The target is small ribosomal subunit protein bS6.

Target sequence: MTHYELLFVIKPTHTQEEIDAHIANVKASIEKDGGVIAATQNMGMRKLAYEVEKHNRGYYTAYYFTAKPATIIEVERLIRINESILKFMTVKYAKKKEIIAWETAVKRLNNPHSAKEEAVAPKVEVAPEATADSEA

Starting minibinder: GERKIKIKISENLILEAILTPKEVKVTIKEGKKTVTLSKEGNFSEKEQENMLLDLAFGIVYNDFDADVNEVLDIIKDYLQ

Co-folded model of the target and the binder:
């Protein structure tokens, strides 16, 4: 069993229900051949670092898991044929220092007080006092 | 060929990368803290740059307090 992180980005034109279904399908493809999900990181709708298929945003999710190398090959194949996934990146954590980093990330994601991606909703103090826009 | 990149993101945040057709490796340092990720594959020059951005996203988002969008913008400006 090898330590992996799989980051994938879903098209911004999907409803949340469709996004959730695609996230679940990726999870199922990992688990199908004995992969074990250690943590899930939902990062939400975010700006892309570069344009993909004419989109500049997407819904980011990451799975941290252990699996056989054959499992990741099949997961990547299924993702490539899924037109709803704009891009993905699989990271293999093989060296001792890398596995320690992977375990640290998993522990952080599973500890509610340390999680980073659960920022509050985008704000809403629409008080116009933020209107310093009169000059900007 | 091999490209070596070093970017001073801020006074105490440094990114180093090695870009090759077969591997992209990214290291980000802040004081004593160092995090490295790499990805093997078959990469065109553009794909190497995109992989650099993707790996940097993962490192910064998970392991550093810096604003990930600001870091990525600085990297993109360097690559132009």

All structures and binding outcomes here are computed predictions, not measurements.

Think of the first trial, Leu37→Ile + Phe57→Thr in the binder, as a large downgrade to predicted binding. In the starting design, Leu37 on strand 4 rests against target Tyr93, and Phe57 on helix 1 lies against target Met43, Arg46 and Tyr60. The variant cannot be placed reliably on the target. Losing the broad aromatic ring is a plausible cause, but the substitutions are not separated. The starting design remains the incumbent.

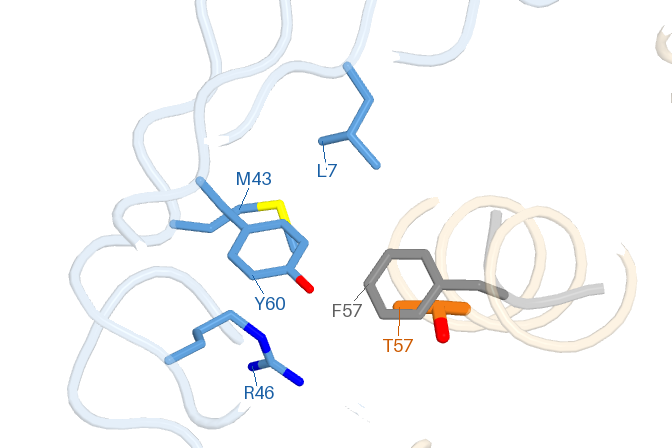
Phe57→Thr beside target Met43, Arg46 and Tyr60, with the old side chain gray, the new one orange and target residues blue. Here and below, any dashes link polar atoms that lie close in one sampled model; the description keeps to bonds found in a majority of the models.

The Gly58→Ile mutant looks like an improvement in predicted binding. Glycine at this helix 1 position has no lasting contact, whereas isoleucine reaches target Leu7 and Met89 as the binder shifts. It probably fills space over a nonpolar patch of the target's sheet, and replacing glycine may also steady the helix. Ile58 is carried forward.

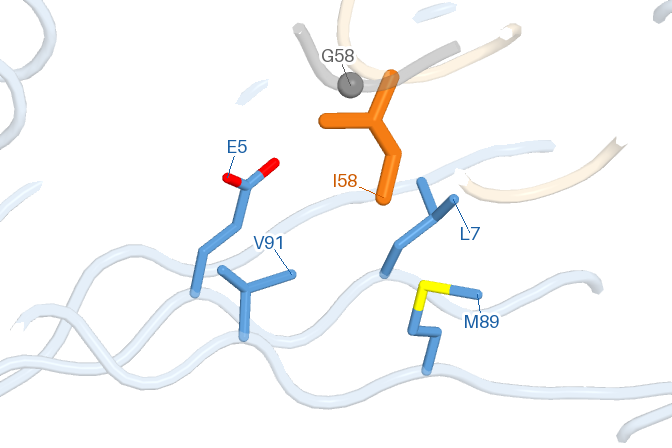
Gly58→Ile with target Glu5, Leu7, Met89 and Val91.

On this prediction, Tyr61→Phe + Lys76→Leu would make binding much weaker. On helix 1, Phe61 lacks the hydroxyl but keeps tyrosine's contacts with target Gln41, Met43 and Arg46. On helix 2, Leu76 still meets target Ala49 but cannot make lysine's hydrogen bond to its backbone. That loss and a shifted pose may contribute, though the contacts hardly explain so large a drop.

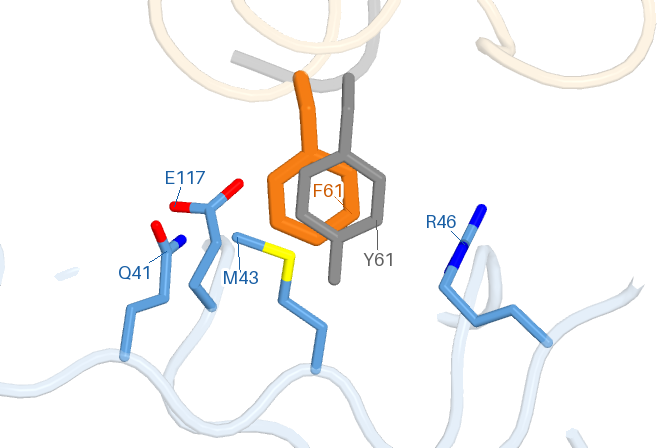
Tyr61→Phe with target Gln41, Met43 and Arg46.

For Tyr61→Val + Asn62→Tyr, predicted affinity is sharply down. Valine only grazes target Met43, giving up the ring's packing against Gln41 and Arg46. Next door, binder Tyr62 keeps asparagine's hydrogen bond to target Gln41 and lies against Gln41 and Tyr64, with the binder repositioned. Either lost packing at 61 or added bulk at 62 could be responsible.

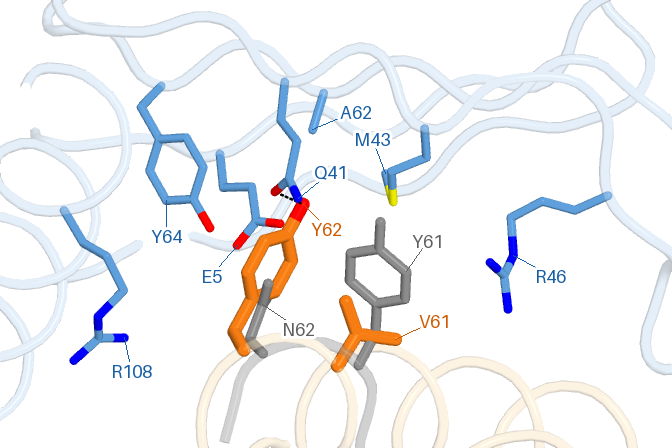
Tyr61→Val + Asn62→Tyr with target Gln41, Met43, Arg46, Tyr64 and Arg108.

Carrying Asn50→Asp, the modelled complex appears less stable than the incumbent. Both side chains sit on helix 1 against target Tyr50, although the pose moves. The contacts offer no clear explanation; a charged group may simply cost more to shield from water beside that ring.

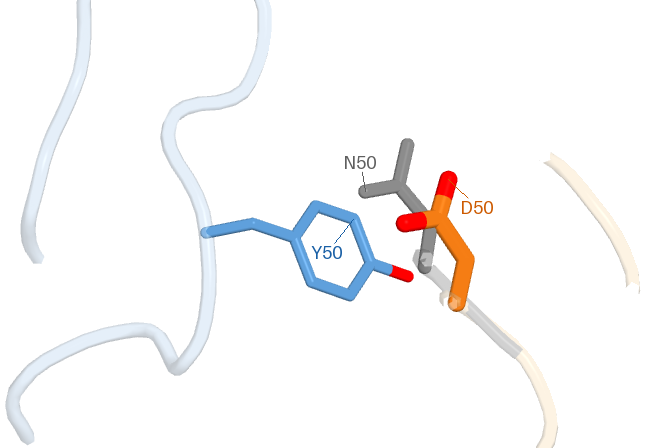
Asn50→Asp beside target Tyr50.

Under Lys33→Asn + Lys39→Asn, both on strand 4, predicted binding is worse. Position 33 has no persistent contact in either form. Lys39 donates a hydrogen bond to the backbone of target Thr90, while the shorter asparagine only brushes Met89 and Thr90 in a shifted pose. This points toward position 39, though the pair cannot establish it.

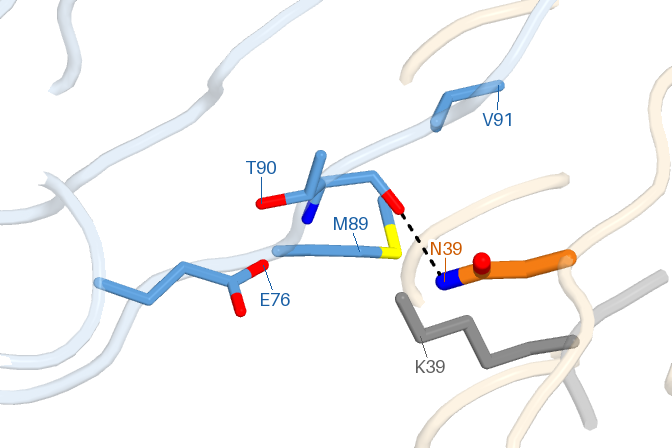
Lys39→Asn with target Met89, Thr90 and Val91.

Think of Asp73→Glu as neutral for predicted binding. Asp73 on helix 2 forms a salt bridge with target Lys47; glutamate keeps the charge, but the binder moves and the side chain finds no regular partner. The bridge seems to contribute little, as is common for exposed ion pairs. The incumbent keeps Asp73.

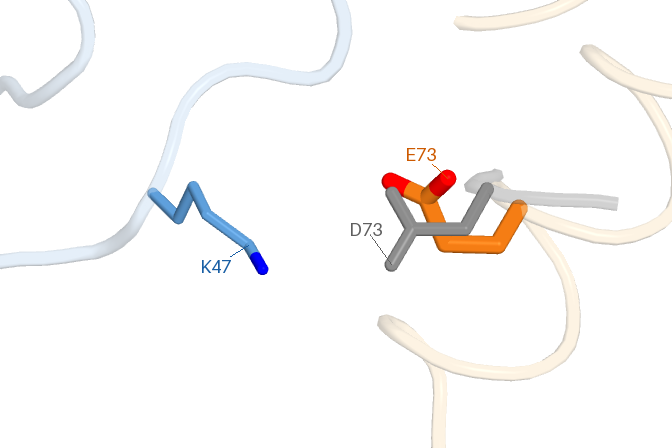
Asp73→Glu beside target Lys47.

The Asp63→Trp mutant looks like a step forward in the predictions. Aspartate on helix 1 only skims target Lys123. In the adjusted pose, tryptophan lies against target Tyr93, Ala101 and Ala105 and hydrogen-bonds to the Ala101 backbone. An indole plausibly suits this site between strand and helix because it combines a wide nonpolar face with a hydrogen-bond donor. Trp63 joins Ile58 in the incumbent.

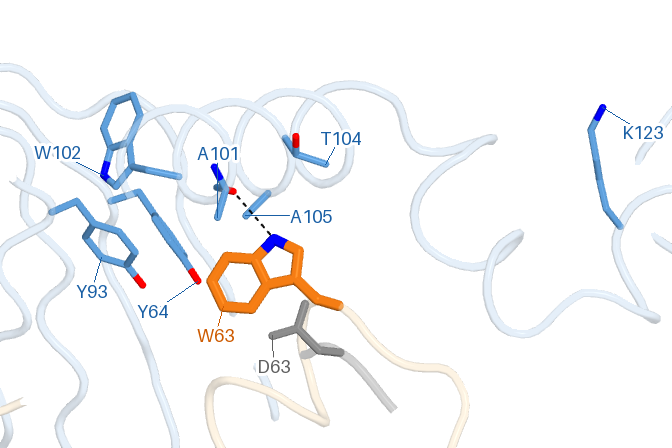
Asp63→Trp with target Tyr93, Ala101, Ala105 and Lys123.

Taken alone, Lys39→Asn is predicted to make binding weaker. The hydrogen bond to the target's Thr90 backbone again gives way to glancing contact, and binder Trp63 loses target Ala105. Added packing by binder Leu53 and Lys76 does not compensate. Lysine's reach probably matters, and this substitution could account for the earlier paired loss.

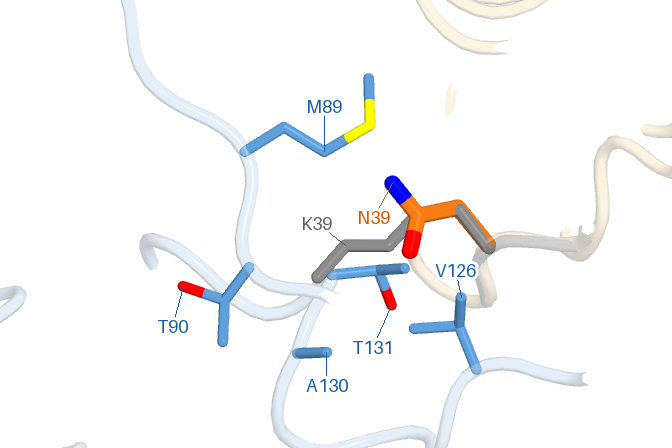
Lys39→Asn near target Met89 and Thr90, with the old binder overlaid on the new pose.

For Met51→Val + Tyr61→Pro, predicted affinity is about flat. On helix 1, Val51 retains only a trace of methionine's contact with target Met89, which binder Lys39 now meets. Pro61 gives up target Gln41, Met43 and Arg46 for a faint touch on Arg108. Proline also tends to disrupt helices, so neither contacts nor chemistry explain the tolerance. The pair is not adopted.

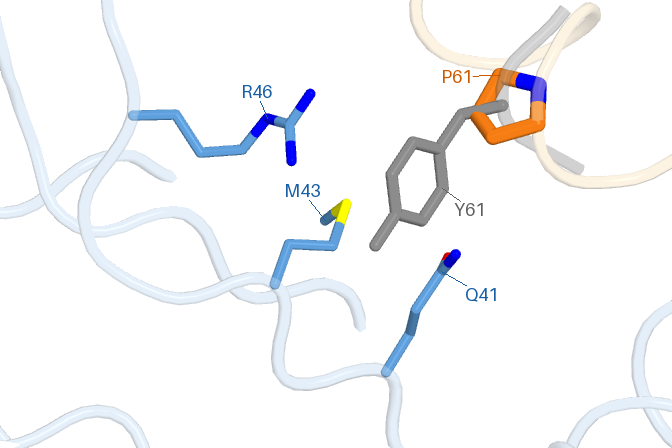
Tyr61→Pro with target Gln41, Met43 and Arg46.

Carrying Tyr61→Leu, the modelled complex appears far less stable than the incumbent. Leucine holds target Met43 but loses Gln41 and Arg46, while the pose shifts and binder Asn62 gains a hydrogen bond to target Glu5. It is tempting to conclude that the ring is essential, but the proline variant lacks it too. Lost packing alone does not explain this result.

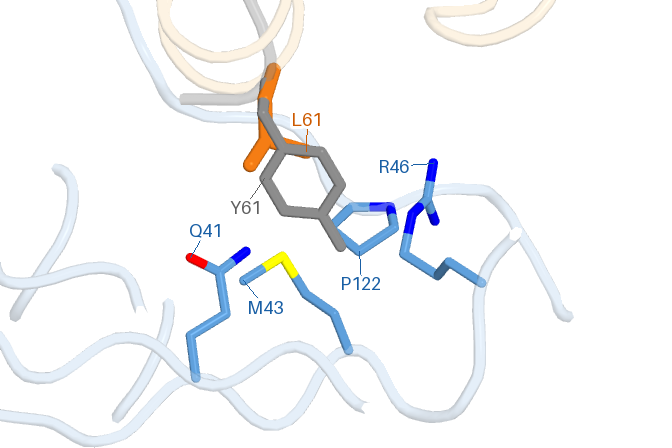
Tyr61→Leu with target Gln41, Met43 and Arg46.

Under Asp54→Asn, computed binding is much worse. Asp54 on helix 1 forms a salt bridge with target Lys87, hydrogen-bonds to Tyr50 and nestles against Tyr50 and Met89. Asparagine hydrogen-bonds to both Tyr50 and Lys87, but the ion pair and packing are gone, and binder Trp63 leaves target Tyr93 as the pose changes. Since the side chains are nearly the same size, charge is the likely requirement.

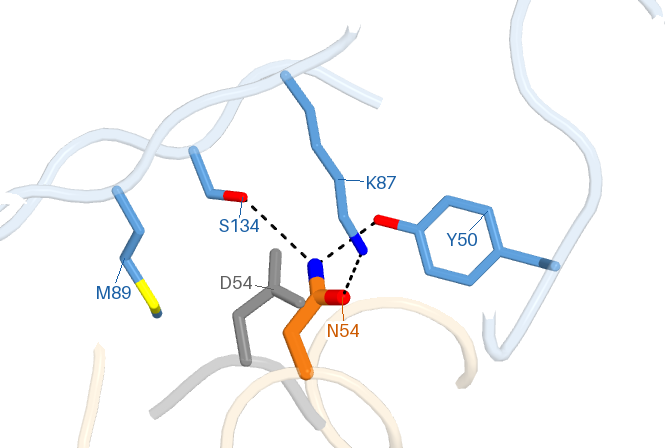
Asp54→Asn with target Tyr50, Lys87 and Met89.

Think of Leu55→Ile + Leu72→Met as a downgrade to expected binding. Locally, little changes: position 55 on helix 1 still meets target Met89, and position 72 on helix 2 remains at the fringe of target Ala49. The binder shifts, however, and its Leu37 loses target Val91 and Tyr93 while other contacts form. That rearrangement may be the cost, but it cannot be assigned to either substitution.

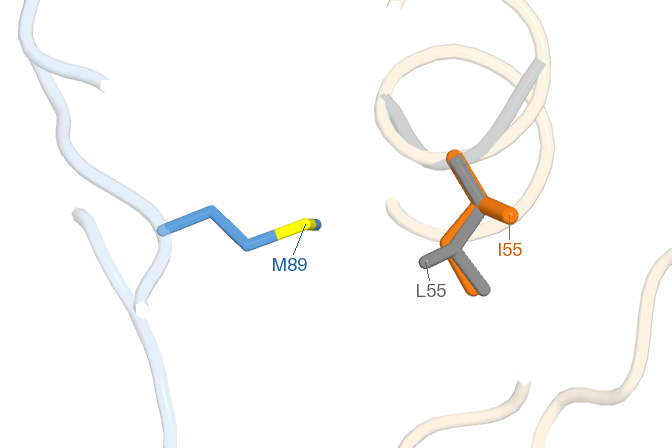
Leu55→Ile beside target Met89, with the old binder overlaid on the new pose.

The Lys76→Leu mutant looks like a step backward for predicted binding. The hydrogen bond to the target's Ala49 backbone becomes a marginal contact, and binder Leu37 again slips off target Val91 and Tyr93. A donor at 76 may help hold the binder in register. The drop is smaller than when Tyr61→Phe accompanies it, although the incumbents differ.

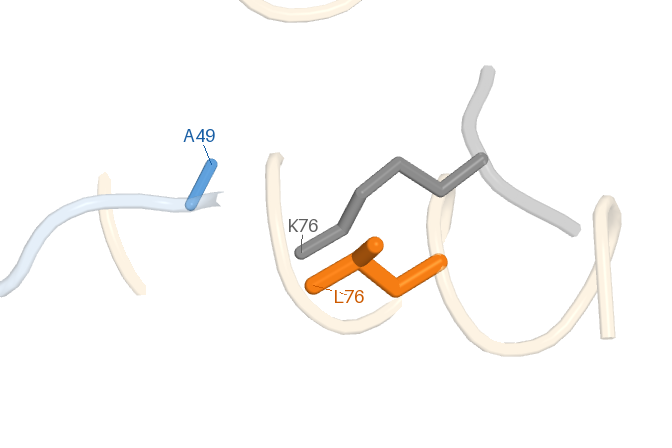
Lys76→Leu beside target Ala49.

On this prediction, Trp63→Lys + Asp65→Lys would weaken binding. Lys63 stays against target Tyr93, hydrogen-bonds to Tyr64 and Tyr93 and forms a salt bridge with Glu5, but abandons Ala101 and Ala105. In the binder's loop, position 65 trades slight contact with target Ala119 and Val120 for packing against Glu118. The new polar contacts may be a poor exchange for burying the indole, though this trial does not isolate that.

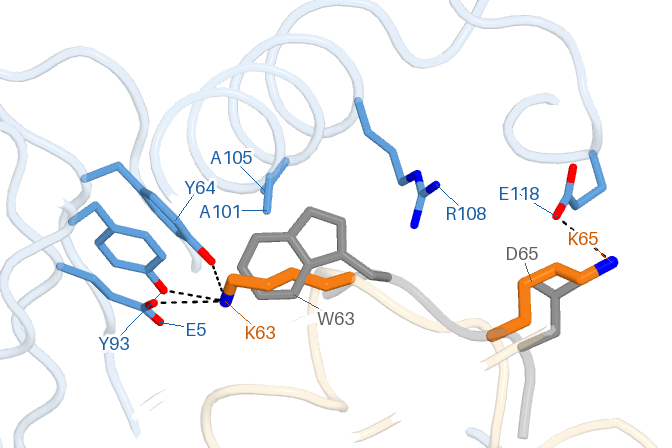
Trp63→Lys + Asp65→Lys with target Glu5, Tyr64, Tyr93, Ala101, Ala105 and Glu118.

For Phe57→Asn, predicted affinity falls steeply. A hydrogen bond to target Arg46 replaces the ring's packing against Met43, Arg46 and Tyr60. The effect spreads as the pose moves: binder Leu53 loses target Ala49, and binder Trp63 loses target Tyr93 and its bond to Ala101. Phe57 appears to seat the helix in a way a small polar residue cannot, consistent with the threonine variant.

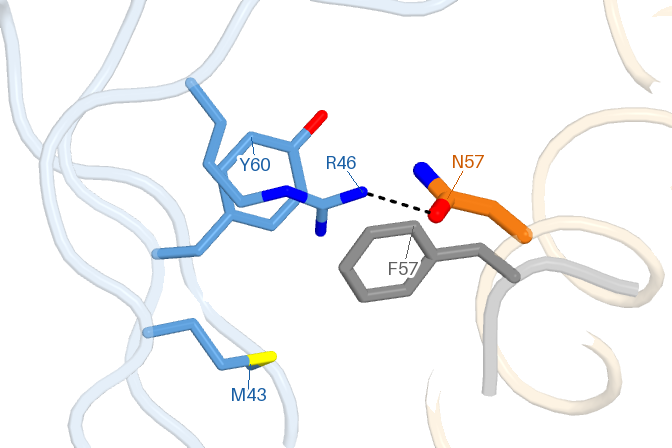
Phe57→Asn with target Met43, Arg46 and Tyr60.

Carrying Met51→Val + Asn69→Asp, the modelled complex appears more stable than the incumbent. On helix 2, Asp69 turns a passing contact with target Arg46 into a salt bridge. Val51 largely withdraws from target Met89; in the shifted pose, binder Ile58 leaves that residue too, binder Lys39 moves onto it, and binder Tyr61 loses target Arg46. The bridge is the likelier source of the gain, but neither substitution is tested alone. Both are carried forward.

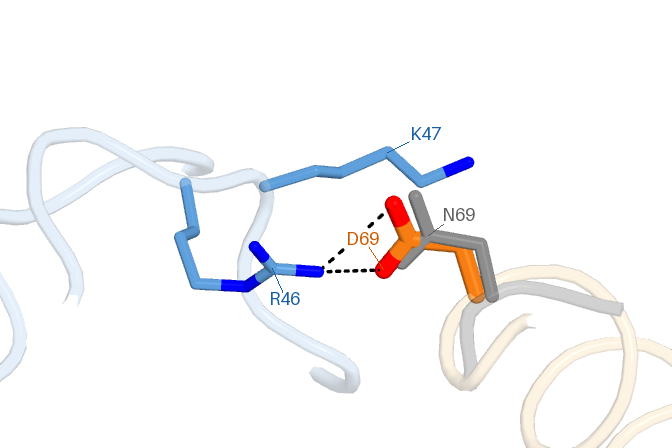
Asn69→Asp with target Arg46 and Lys47.

Under Asn62→Leu, predicted binding is far worse. In the incumbent, Asn62 hydrogen-bonds to target Gln41, Tyr64 and Arg108. Leucine keeps the backbone-mediated bond to Arg108 and touches target Ala105, but its side chain cannot join that network, and the binder shifts. The site probably needs a compact polar group, which also fits the poor result of the pair containing Tyr62.

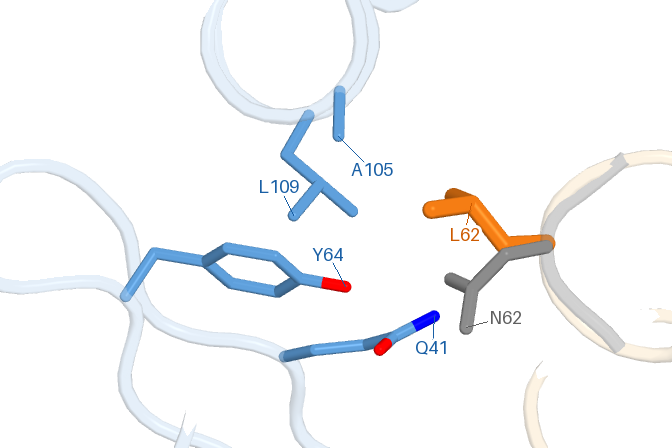
Asn62→Leu with target Gln41, Tyr64 and Ala105, with the old binder overlaid on the new pose.

Think of Asp65→Lys as a neutral substitution for predicted binding. The pose moves, but neither residue at this loop position engages the target consistently, and Asp65 stays. Although the incumbent has since changed, this suggests that the earlier double-lysine loss comes mainly from replacing Trp63.

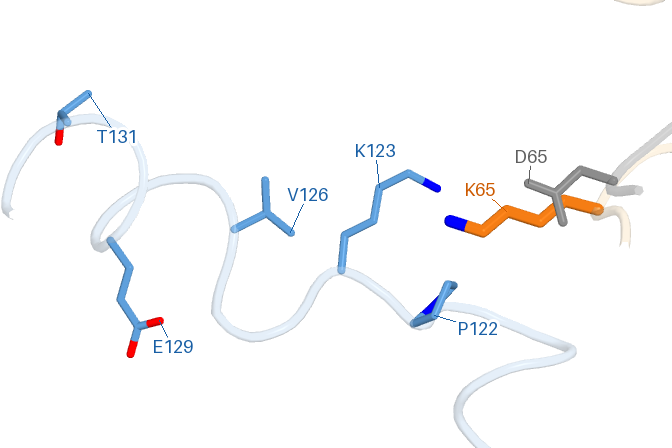
Asp65→Lys with target Pro122, Lys123, Val126 and Glu129.

The best design carries Met51→Val + Gly58→Ile + Asp63→Trp + Asn69→Asp. Its predicted binding is far better than that of the starting design, and its interface is modelled with confidence.

Final sequence: GERKIKIKISENLILEAILTPKEVKVTIKEGKKTVTLSKEGNFSEKEQENVLLDLAFIIVYNWFDADVDEVLDIIKDYLQ

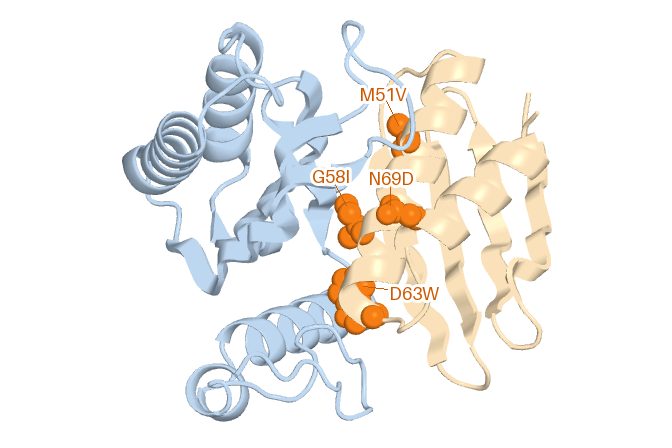
The final complex, with the target pale blue, the binder pale orange and side chains that differ from the start as orange spheres.

Against bS6, the predictions favor an interface carried by binder helix 1, with nonpolar bulk in specific places: Phe57 against target Leu7, Met43, Arg46 and Tyr60, Ile58 over target Leu7, and Trp63 between target Tyr93 and the helix bearing Ala101 and Ala105. They also favor closely matched polar groups: a carboxylate at 54 for target Lys87 and Tyr50, and a small amide at 62 for target Gln41, Tyr64 and Arg108. Around that core, they prefer long donors, Lys39 and Lys76, that reach the target backbone at Thr90 and Ala49. An aspartate at 69 facing target Arg46 is favored, at least together with Val51.

The binder changes to avoid are small polar residues at 57, neutralizing 54, leucine at 62, aspartate at 50, and removing the donor's reach at 39 or 76. Tyrosine is the prudent choice at 61, where leucine is strongly disfavored and the tolerance of the proline variant is unexplained. Positions 65 and 73 look more forgiving, accepting lysine and glutamate respectively with little predicted effect.